How can a small helical protein grip a surface that mixes hydrocarbon side chains, charged groups and exposed backbone? Covering the greasy parts releases water, but any polar group buried along the way needs a new partner. Our target, a SAM-dependent chlorinase/fluorinase from a Gemmatimonadota bacterium, poses this problem to an 86-residue minibinder. All structures and binding outcomes here come from computational prediction, not measurement.

The target sequence: MSVITLLTDFGLSDAFVGTMKGVILGICPEARIVDLSHGIAPQRIEEGAFVLRTAYPYFPAGTVHVAVVDPGVGGARRALIAETSGHRFVGPDNGLFAHVYAKETDLRVVSVTEPRFMLPEISNTFHGRDVFAPVAAHLALGAPASDFGPEIDDYETGTVTEPEVHEGGITGRVLHIDRYGNIITDIGDALFLENTRGKRFRIRLADLALDRVSASYDEAAAGASLAILDSAGLLEIAVNGGSAAETLGVSTGDRVDVEVE

The starting binder: SLTQDELLDYLAFRYARRLLDILKAQGNENAEEYFRLFLRYWRSGDLNIKEFVDDAKSGNLKIEDYDKLKSEEEAEEIIKKFEKYL

Predicted structure:
Amino acid sequence: MSVITLLTDFGLSDAFVGTMKGVILGICPEARIVDLSHGIAPQRIEEGAFVLRTAYPYFPAGTVHVAVVDPGVGGARRALIAETSGHRFVGPDNGLFAHVYAKETDLRVVSVTEPRFMLPEISNTFHGRDVFAPVAAHLALGAPASDFGPEIDDYETGTVTEPEVHEGGITGRVLHIDRYGNIITDIGDALFLENTRGKRFRIRLADLALDRVSASYDEAAAGASLAILDSAGLLEIAVNGGSAAETLGVSTGDRVDVEVE
Amino acid sequence: SLTQDELLDYLAFRYARRLLDILKAQGNENAEEYFRLFLRYWRSGDLNIKEFVDDAKSGNLKIEDYDKLKSEEEAEEIIKKFEKYL
């Protein structure tokens, strides 16, 4: 049984996702198709990349992840397969797999060029149906990634920073701002815990300074700022009942510091 | 209510549970053993968590390198204390 996951910005109002599933099942009838999300905001590659990052590790080894947030469809961008020791990813070469590249070892990336793994007619507007769905289905049937085209090393890596650990603590960056305005940093919970255990600390972002983490959003008074280690395993800054990003004037890429005594 | 030190211990337990779930999903036969080993290692206070996790995920974790960690009883105490919050 082969698992194929789907992540798109198509929503479910039109038949785009259903058509991708139909193509997959026409090639690989035994596929178990799992929807990760179709609610990615239109053309928001960074959001799609973040959502994929939070979900893919929970899937069995050998799972094929299809991600389609593709504002460049029909243009010059390549279609690609990214293959790690445990997982395979199919989608556009536009930085959508940036977190996969940053976190995984044993990475190989193939440019998809072989038309026999695509539908006979390729639109300029729906490569999800015409390219990515059939490629994923053939991978799930066992075709090796090398059959789909040449290996490449010049793929779009995106910009994913890693936090820096130093004598004074941790310097990181705002990684993602969610639709509620919560500020998600690149500082992982394990890294935070390792460096703050048994020590006093202070989290600084813009004008904010916090000297504690909270167990839940409700522990701060309405309108107050708080820090949590969120369900995705990242240090997150929030405002109870509001948008932290708006309140603090924070954008992705902004510096965040955890000062440790 | 939890003190900050107790909250950080709970968050370490929650991290260990997430690691266990990920390793199980990926078919790692040692996932439960690594979960308990992590909890014992966390209590030692001298952690390179990234190295531990990378070794666990890659299959390179050598349990004998951790054989001087505290007893399994400490892992059980953490589990018992915090499992009600999950």
């Amino acid at each position: 049984m082969s698992v194929i996951t789907l992540l798109t910005d198509f929503g479910l109002s039109d038949a785009f996702v259903g058509t991708m599933k139909g193509v997959i099942l026409g090639i690989c009838p035994e596929a178990r198709i799992v929807d990760l999300s179709h609610g990615i905001a239109p053309q928001r590659i960074e959001e799609g990349a973040f959502v994929l990052r939070t979900a893919y590790p929970y899937f069995p080894a050998g799972t094929v992840h299809v991600a389609v947030v593709d504002p460049g469809v029909g243009g010059a961008r390549r279609a690609l397969i990214a293959e790690t020791s445990g997982h395979r990813f199919v989608g556009p070469d536009n930085g959508l797999f940036a977190h996969v590249y940053a976190k995984e070892t044993d990475l190989r990336v193939v440019s998809v060029t072989e038309p026999r793994f695509m539908l006979p007619e390729i639109s300029n507007t729906f490569h999800g149906r015409d390219v990515f769905a059939p490629v994923a289905a053939h991978l799930a049937l066992g075709a090796p990634a090398s059959d789909f085209g040449p290996e490449i090393d010049d793929y779009e890596t995106g910009t994913v920073t890693e936090p820096e650990v130093h004598e004074g603590g941790i310097t990181g960056r705002v990684l993602h701002i969610d639709r509620y305005g919560n500020i998600i940093t690149d500082i992982g919970d394990a890294l935070f815990l390792e460096n703050t255990r048994g020590k006093r600390f202070r989290i600084r972002l813009a004008d904010l300074a916090l000297d504690r983490v909270s167990a839940s959003y409700d522990e701060a008074a309405a309108g107050a700022s708080l820090a949590i280690l969120d369900s995705a395993g990242l240090l997150e800054i929030a405002v109870n009942g509001g948008s932290a990003a708006e309140t603090l004037g924070v954008s992705t890429g902004d510096r965040v510091d955890v000062e440790v005594e | 209510s939890l003190t900050q030190d107790e909250l950080l211990d709970y968050l370490a337990f929650r991290y260990a549970r997430r690691l266990l779930d990920i390793l199980k999903a990926q078919g790692n036969e040692n996932a439960e053993e690594y979960f308990r080993l992590f909890l014992r290692y966390w209590r030692s206070g001298d952690l390179n968590i990234k190295e531990f996790v990378d070794d666990a995920k890659s299959g390179n974790l050598k349990i004998e390198d951790y054989d001087k960690l505290k007893s399994e009883e400490e892992a059980e105490e953490i589990i018992k204390k915090f499992e009600k919050y999950l």

Each candidate is compared with the reference, the best design so far.

## Position 25

The binder's Ala25, on helix 1, rests against the target's Tyr58. Is A25L a predicted upgrade? No, more of a sidegrade. Leucine meets the same tyrosine, so its extra bulk seems to buy little.

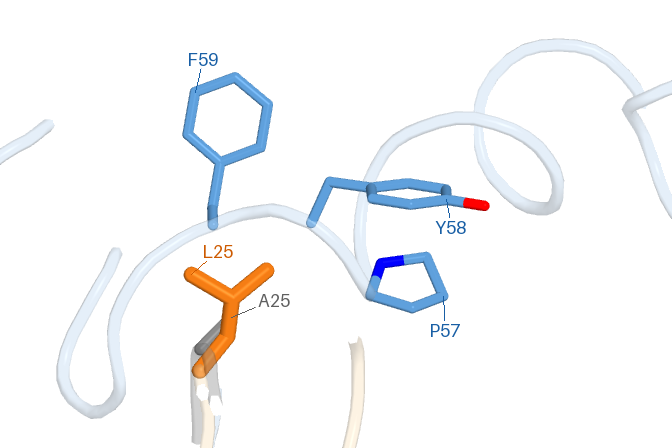
A25L beside the target's Pro57, Tyr58 and Phe59, with the old side chain gray, the new one orange and target residues blue. Dashes in these pictures mark polar contacts in a single prediction; the text counts only contacts that most of the models share.

## Positions 12, 22 and 25

In helix 1, Ala12 grazes the target's Leu193, Ile22 lies against its Pro57 and Tyr58, and Ala25 meets Tyr58. What happens to predicted affinity with A12D, I22V and A25L? It falls sharply, and no reliable pose emerges. A25L was tolerated alone, so a carboxylate beside Leu193 is a plausible culprit, though the shorter valine may contribute.

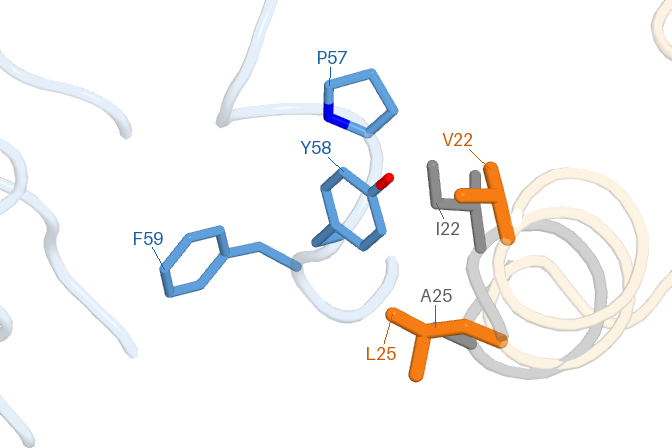
A25L and I22V near the target's Pro57, Tyr58 and Phe59.

## Position 11

Leu11, in helix 1, sits against the target's Leu193 and Leu229. How does L11Y affect the computed favourability of binding? It goes up, and this candidate becomes the reference. Tyrosine keeps both leucines, reaches Val213, and hydrogen-bonds to the target backbone at Ser214 and Leu229. A greasy ring with a polar tip probably suits this hydrophobic patch edged with backbone.

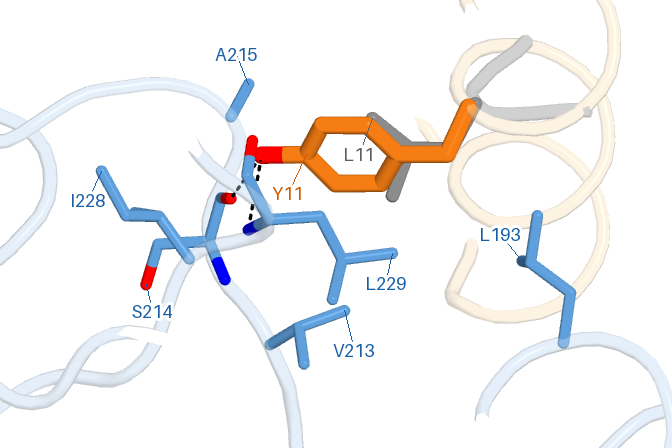
L11Y among the target's Leu193, Val213, Ser214, Ala215, Ile228 and Leu229.

## Positions 4, 26 and 44

In helix 1, Gln4 leans on the target's Arg212 and bonds to its Val213 backbone, while Gln26 bonds to the Pro57 backbone. Ser44, in helix 2, brushes the target's Arg197. Does predicted binding weaken with Q4I, Q26W and S44E? Yes, it does. Trp26 keeps its bond and adds the target's Gly86 and His87, but Ile4 loses glutamine's contacts and Glu44 finds no steady partner. The missing Val213 bond may matter, although no substitution is isolated.

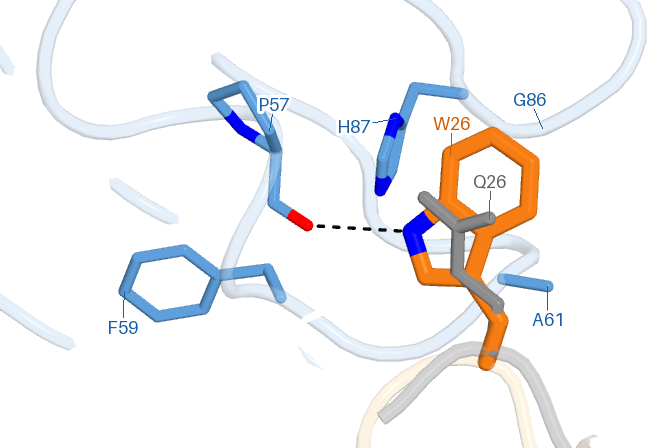
Q26W with the target's Pro57, Phe59, Ala61, Gly86 and His87.

## Positions 18, 21 and 43

On helix 1, Arg18 forms a salt bridge with the target's Asp189, and Asp21 skims its Tyr58. Arg43, on helix 2, makes a backbone hydrogen bond with the target's like-charged Arg197. Do R18S, D21S and R43K make a predicted upgrade? No, a downgrade. Ser18 bonds to Tyr58, Ser21 still skims it, and Lys43 has no lasting contact. Losing the salt bridge is a likely cost, with the other changes possibly sharing blame.

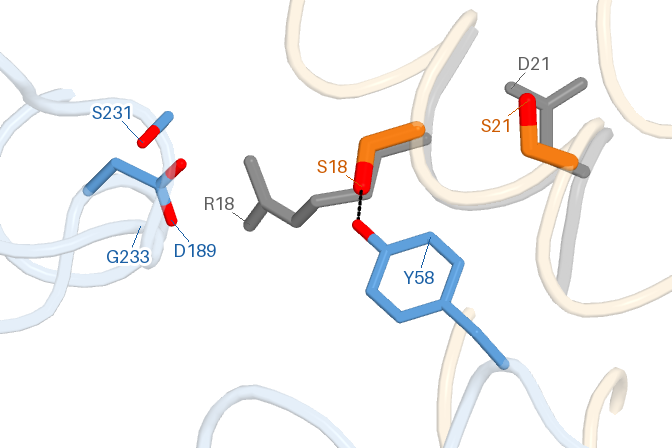
R18S and D21S near the target's Tyr58, Asp189, Ser231 and Gly233.

## Positions 8, 12 and 48

Leu8 of helix 1 presses on the target's Leu193, which Ala12 grazes, and the binder's loop residue Asn48 brushes the target's Glu194. Where does modelled affinity go with L8Q, A12K and N48Q? It falls. Gln8 trades Leu193 for a hydrogen bond to the target's Thr196, Lys12 remains marginal, and Gln48 drifts free. Uncovering the leucine may contribute, but these substitutions cannot be separated.

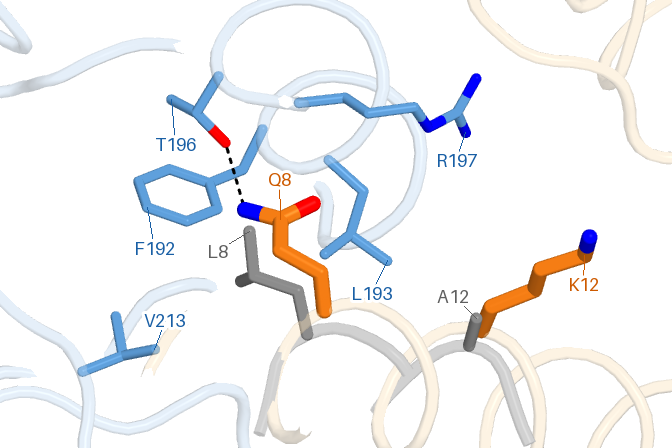
L8Q and A12K by the target's Phe192, Leu193, Thr196, Arg197 and Val213.

## Position 5

Asp5, in helix 1, has no steady partner. How does D5E affect the predicted favourability of binding? It is essentially unaffected. Glutamate finds no partner either, as suits a position outside the interface.

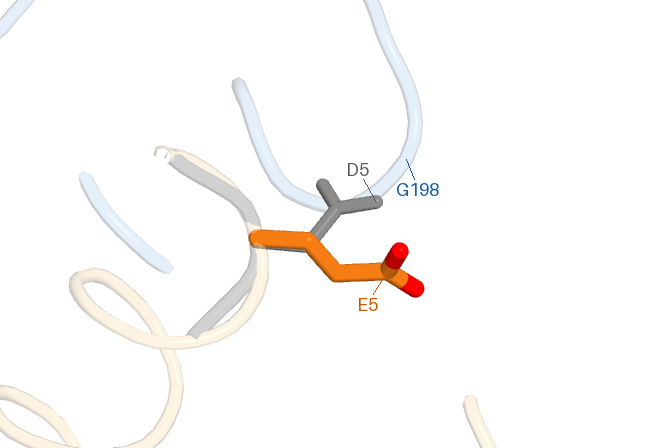
D5E with the target's Gly198.

## Position 22

Ile22 of helix 1 covers the target's Pro57 and Tyr58. Is binding expected to drop after I22N? No, it stays level. Asparagine lets go of both, and the binder's Ala25 and Gln26 lose their contacts too, suggesting that this end of the helix contributes little.

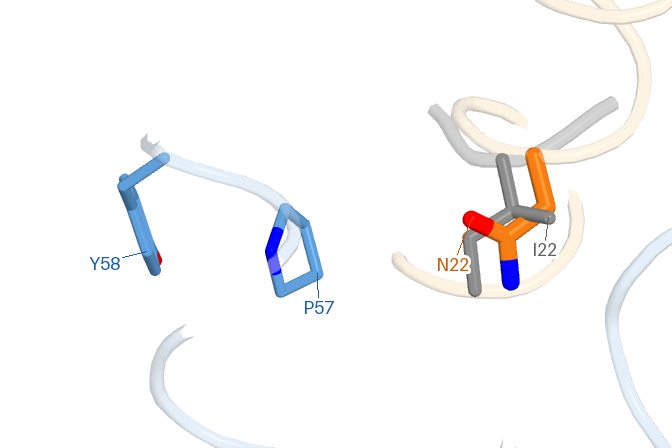
I22N beside the target's Pro57 and Tyr58.

## Position 7

Leu7, in helix 1, lies along the target's Val213, Ser214 and Ala215. Is L7D an upgrade in the prediction? It is a sidegrade. Aspartate forms a salt bridge with the target's Arg212 and bonds to the Val213 backbone, while the binder's Gln4 shifts to the target's Phe201 and Asp211. Polar gains apparently offset lost packing.

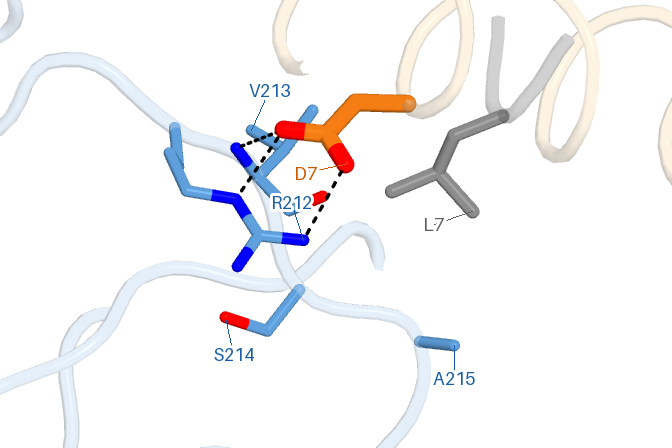
L7D along the target's Arg212, Val213, Ser214 and Ala215.

## Position 4

The reference still has Gln4 against the target's Arg212 and bonded to its Val213 backbone. What does Q4K do to predicted affinity? Affinity falls. Lysine gives up both and bonds to the target's Asp211 backbone instead. As with isoleucine, the Val213 bond is lost, and a positive charge near Arg212 may add to the cost.

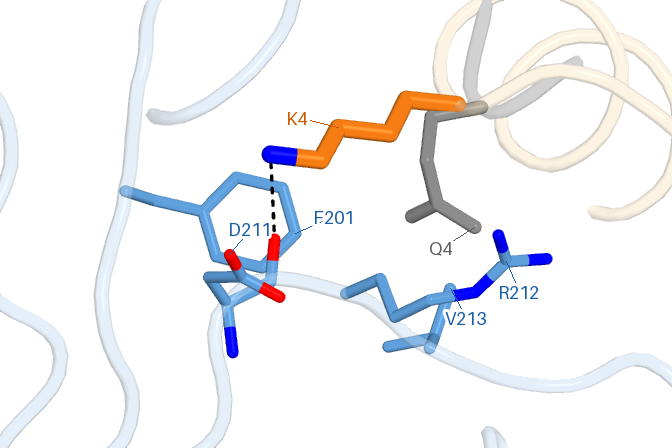
Q4K near the target's Phe201, Asp211, Arg212 and Val213.

## Position 45

Gly45, in a binder loop, only skirts the target's Arg197. How does the computed favourability of binding respond to G45D? It hardly moves. Aspartate also just skirts the arginine, forming no salt bridge, so nearby opposite charge seems insufficient.

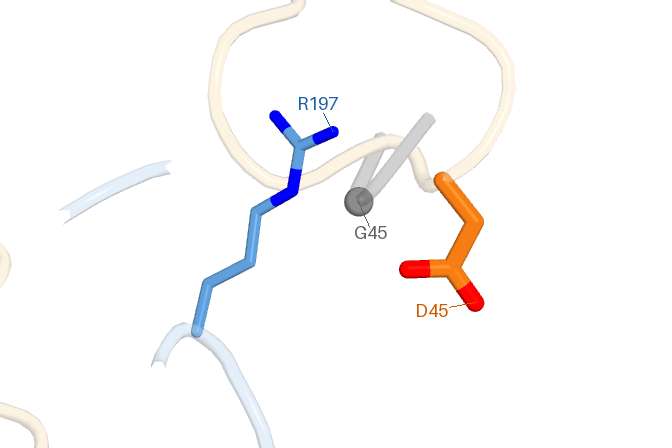
G45D near the target's Arg197, with the old binder laid onto the new pose.

## Position 25 again

Ala25 still rests on the target's Tyr58. Does A25I lower predicted binding? No, it stays level. Isoleucine also reaches the target's Phe59, but as with leucine, added bulk at this edge seems unrewarded.

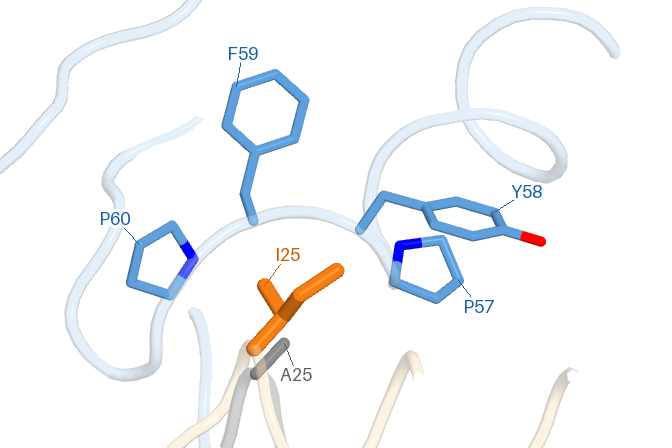
A25I by the target's Pro57, Tyr58, Phe59 and Pro60.

## Position 45 again

Return to Gly45, at the fringe of the target's Arg197. Is G45M a modelled upgrade? No, a sidegrade. Methionine settles against the arginine, and the binder's Ser44 and Leu47 gain backbone bonds to it, while Gln26 loses its bond. The contacts do not clearly explain the flat result.

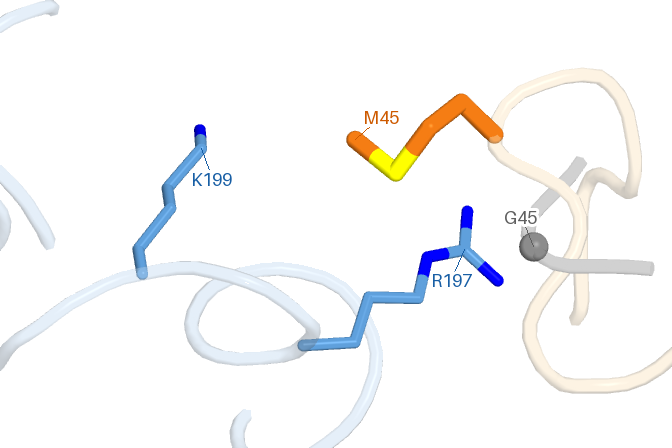
G45M near the target's Arg197 and Lys199, with the old binder laid onto the new pose.

## Position 8

Leu8 presses on the target's Leu193 from helix 1. What happens to predicted affinity with L8Y? It rises, and this candidate, which also carries Tyr11, becomes the reference. Tyr8 keeps Leu193, extends over the target's Thr196 and Arg197, and hydrogen-bonds to Thr196. Glutamine also bonded to that threonine but abandoned the leucine, so tyrosine probably gains by serving both.

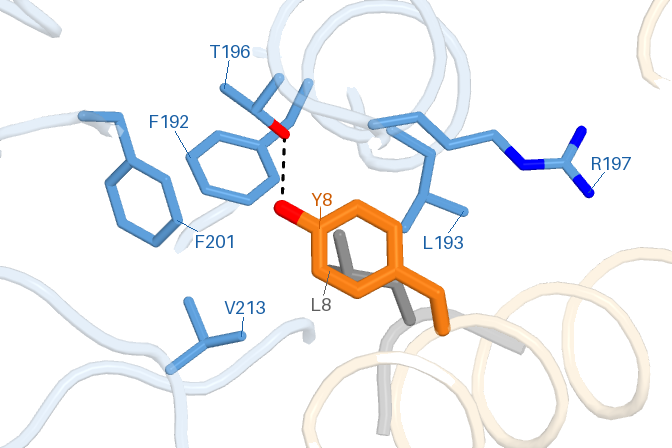
L8Y among the target's Phe192, Leu193, Thr196, Arg197, Phe201 and Val213.

## Position 15

Tyr15, in helix 1, lies on the target's Ala190. How does Y15S affect the expected favourability of binding? It is about unchanged, so the reference stays. Serine bonds to the target's Asp189, and the binder's Arg18 picks up the target's Ala232, perhaps compensating for the lost ring.

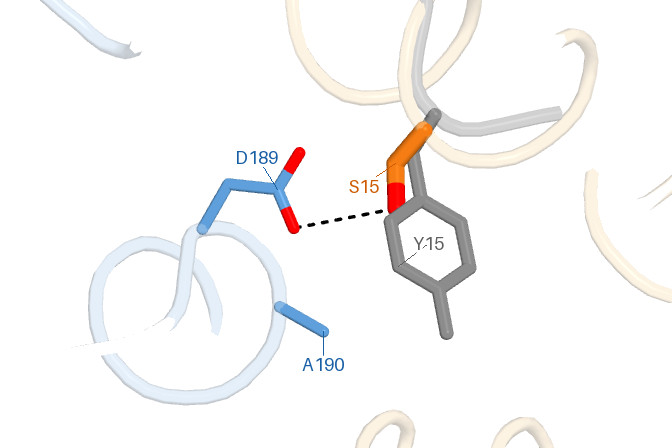
Y15S beside the target's Asp189 and Ala190.

## Positions 15, 46 and 69

Tyr15 still lies on the target's Ala190, while the binder's loop residues Asp46 and Leu69 have no steady partners. Does predicted binding go down with Y15S, D46N and L69Y? No, it goes up, and all three are kept. Ser15 only brushes Asp189 and Ala190, Asn46 makes a backbone hydrogen bond with the target's Arg197, and Tyr69 stays off the interface. In helix 3, Ile49 gains the target's Leu193 and Lys50 gains Ala190. Since Y15S alone was level, a better-seated loop around Asn46 is plausible, but no substitution can claim the credit.

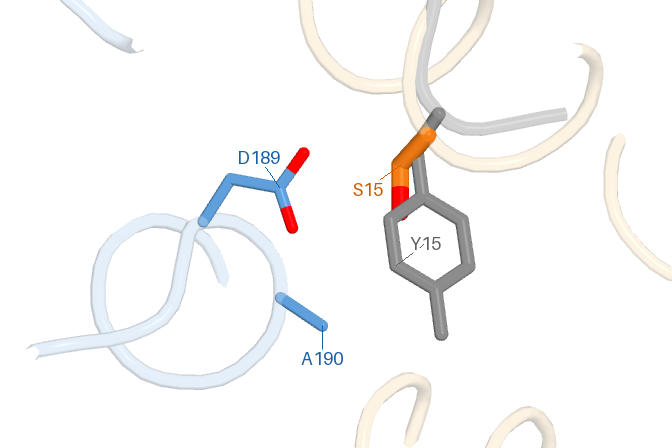
Y15S, in the combined candidate, with the target's Asp189 and Ala190.

## What the target asks of a binder

That candidate is the best overall. Carrying L8Y, L11Y, Y15S, D46N and L69Y, it is predicted to bind far better than the starting design, with a confidently modelled interface.

Its sequence: SLTQDELYDYYAFRSARRLLDILKAQGNENAEEYFRLFLRYWRSGNLNIKEFVDDAKSGNLKIEDYDKYKSEEEAEEIIKKFEKYL

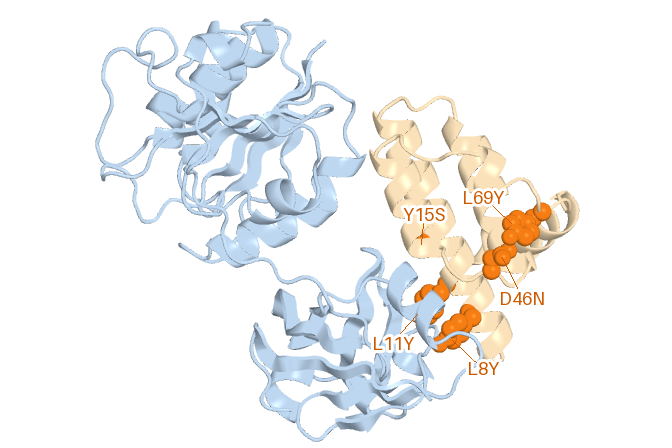
The final complex, with the target pale blue, the binder pale orange and side chains that differ from the start as orange spheres.

The predictions favor tyrosines at binder positions 8 and 11, covering the target's Leu193 while hydrogen-bonding to Thr196 and to the Ser214 and Leu229 backbone. They favor keeping Gln4 by the Val213 backbone and, less certainly, Arg18 opposite Asp189. In the final model, the binder's Trp42, Asn46, Leu47, Ile49 and Lys50 add packing and backbone bonds along the target's Ala190 to Arg197.

Position 7 accepts leucine or aspartate, and the substitutions tried singly at 5, 15, 22, 25 and 45 change little. The predictions argue against lysine at 4 and, from combined substitutions only, against placing charge at 12 or giving up hydrophobic cover at 8.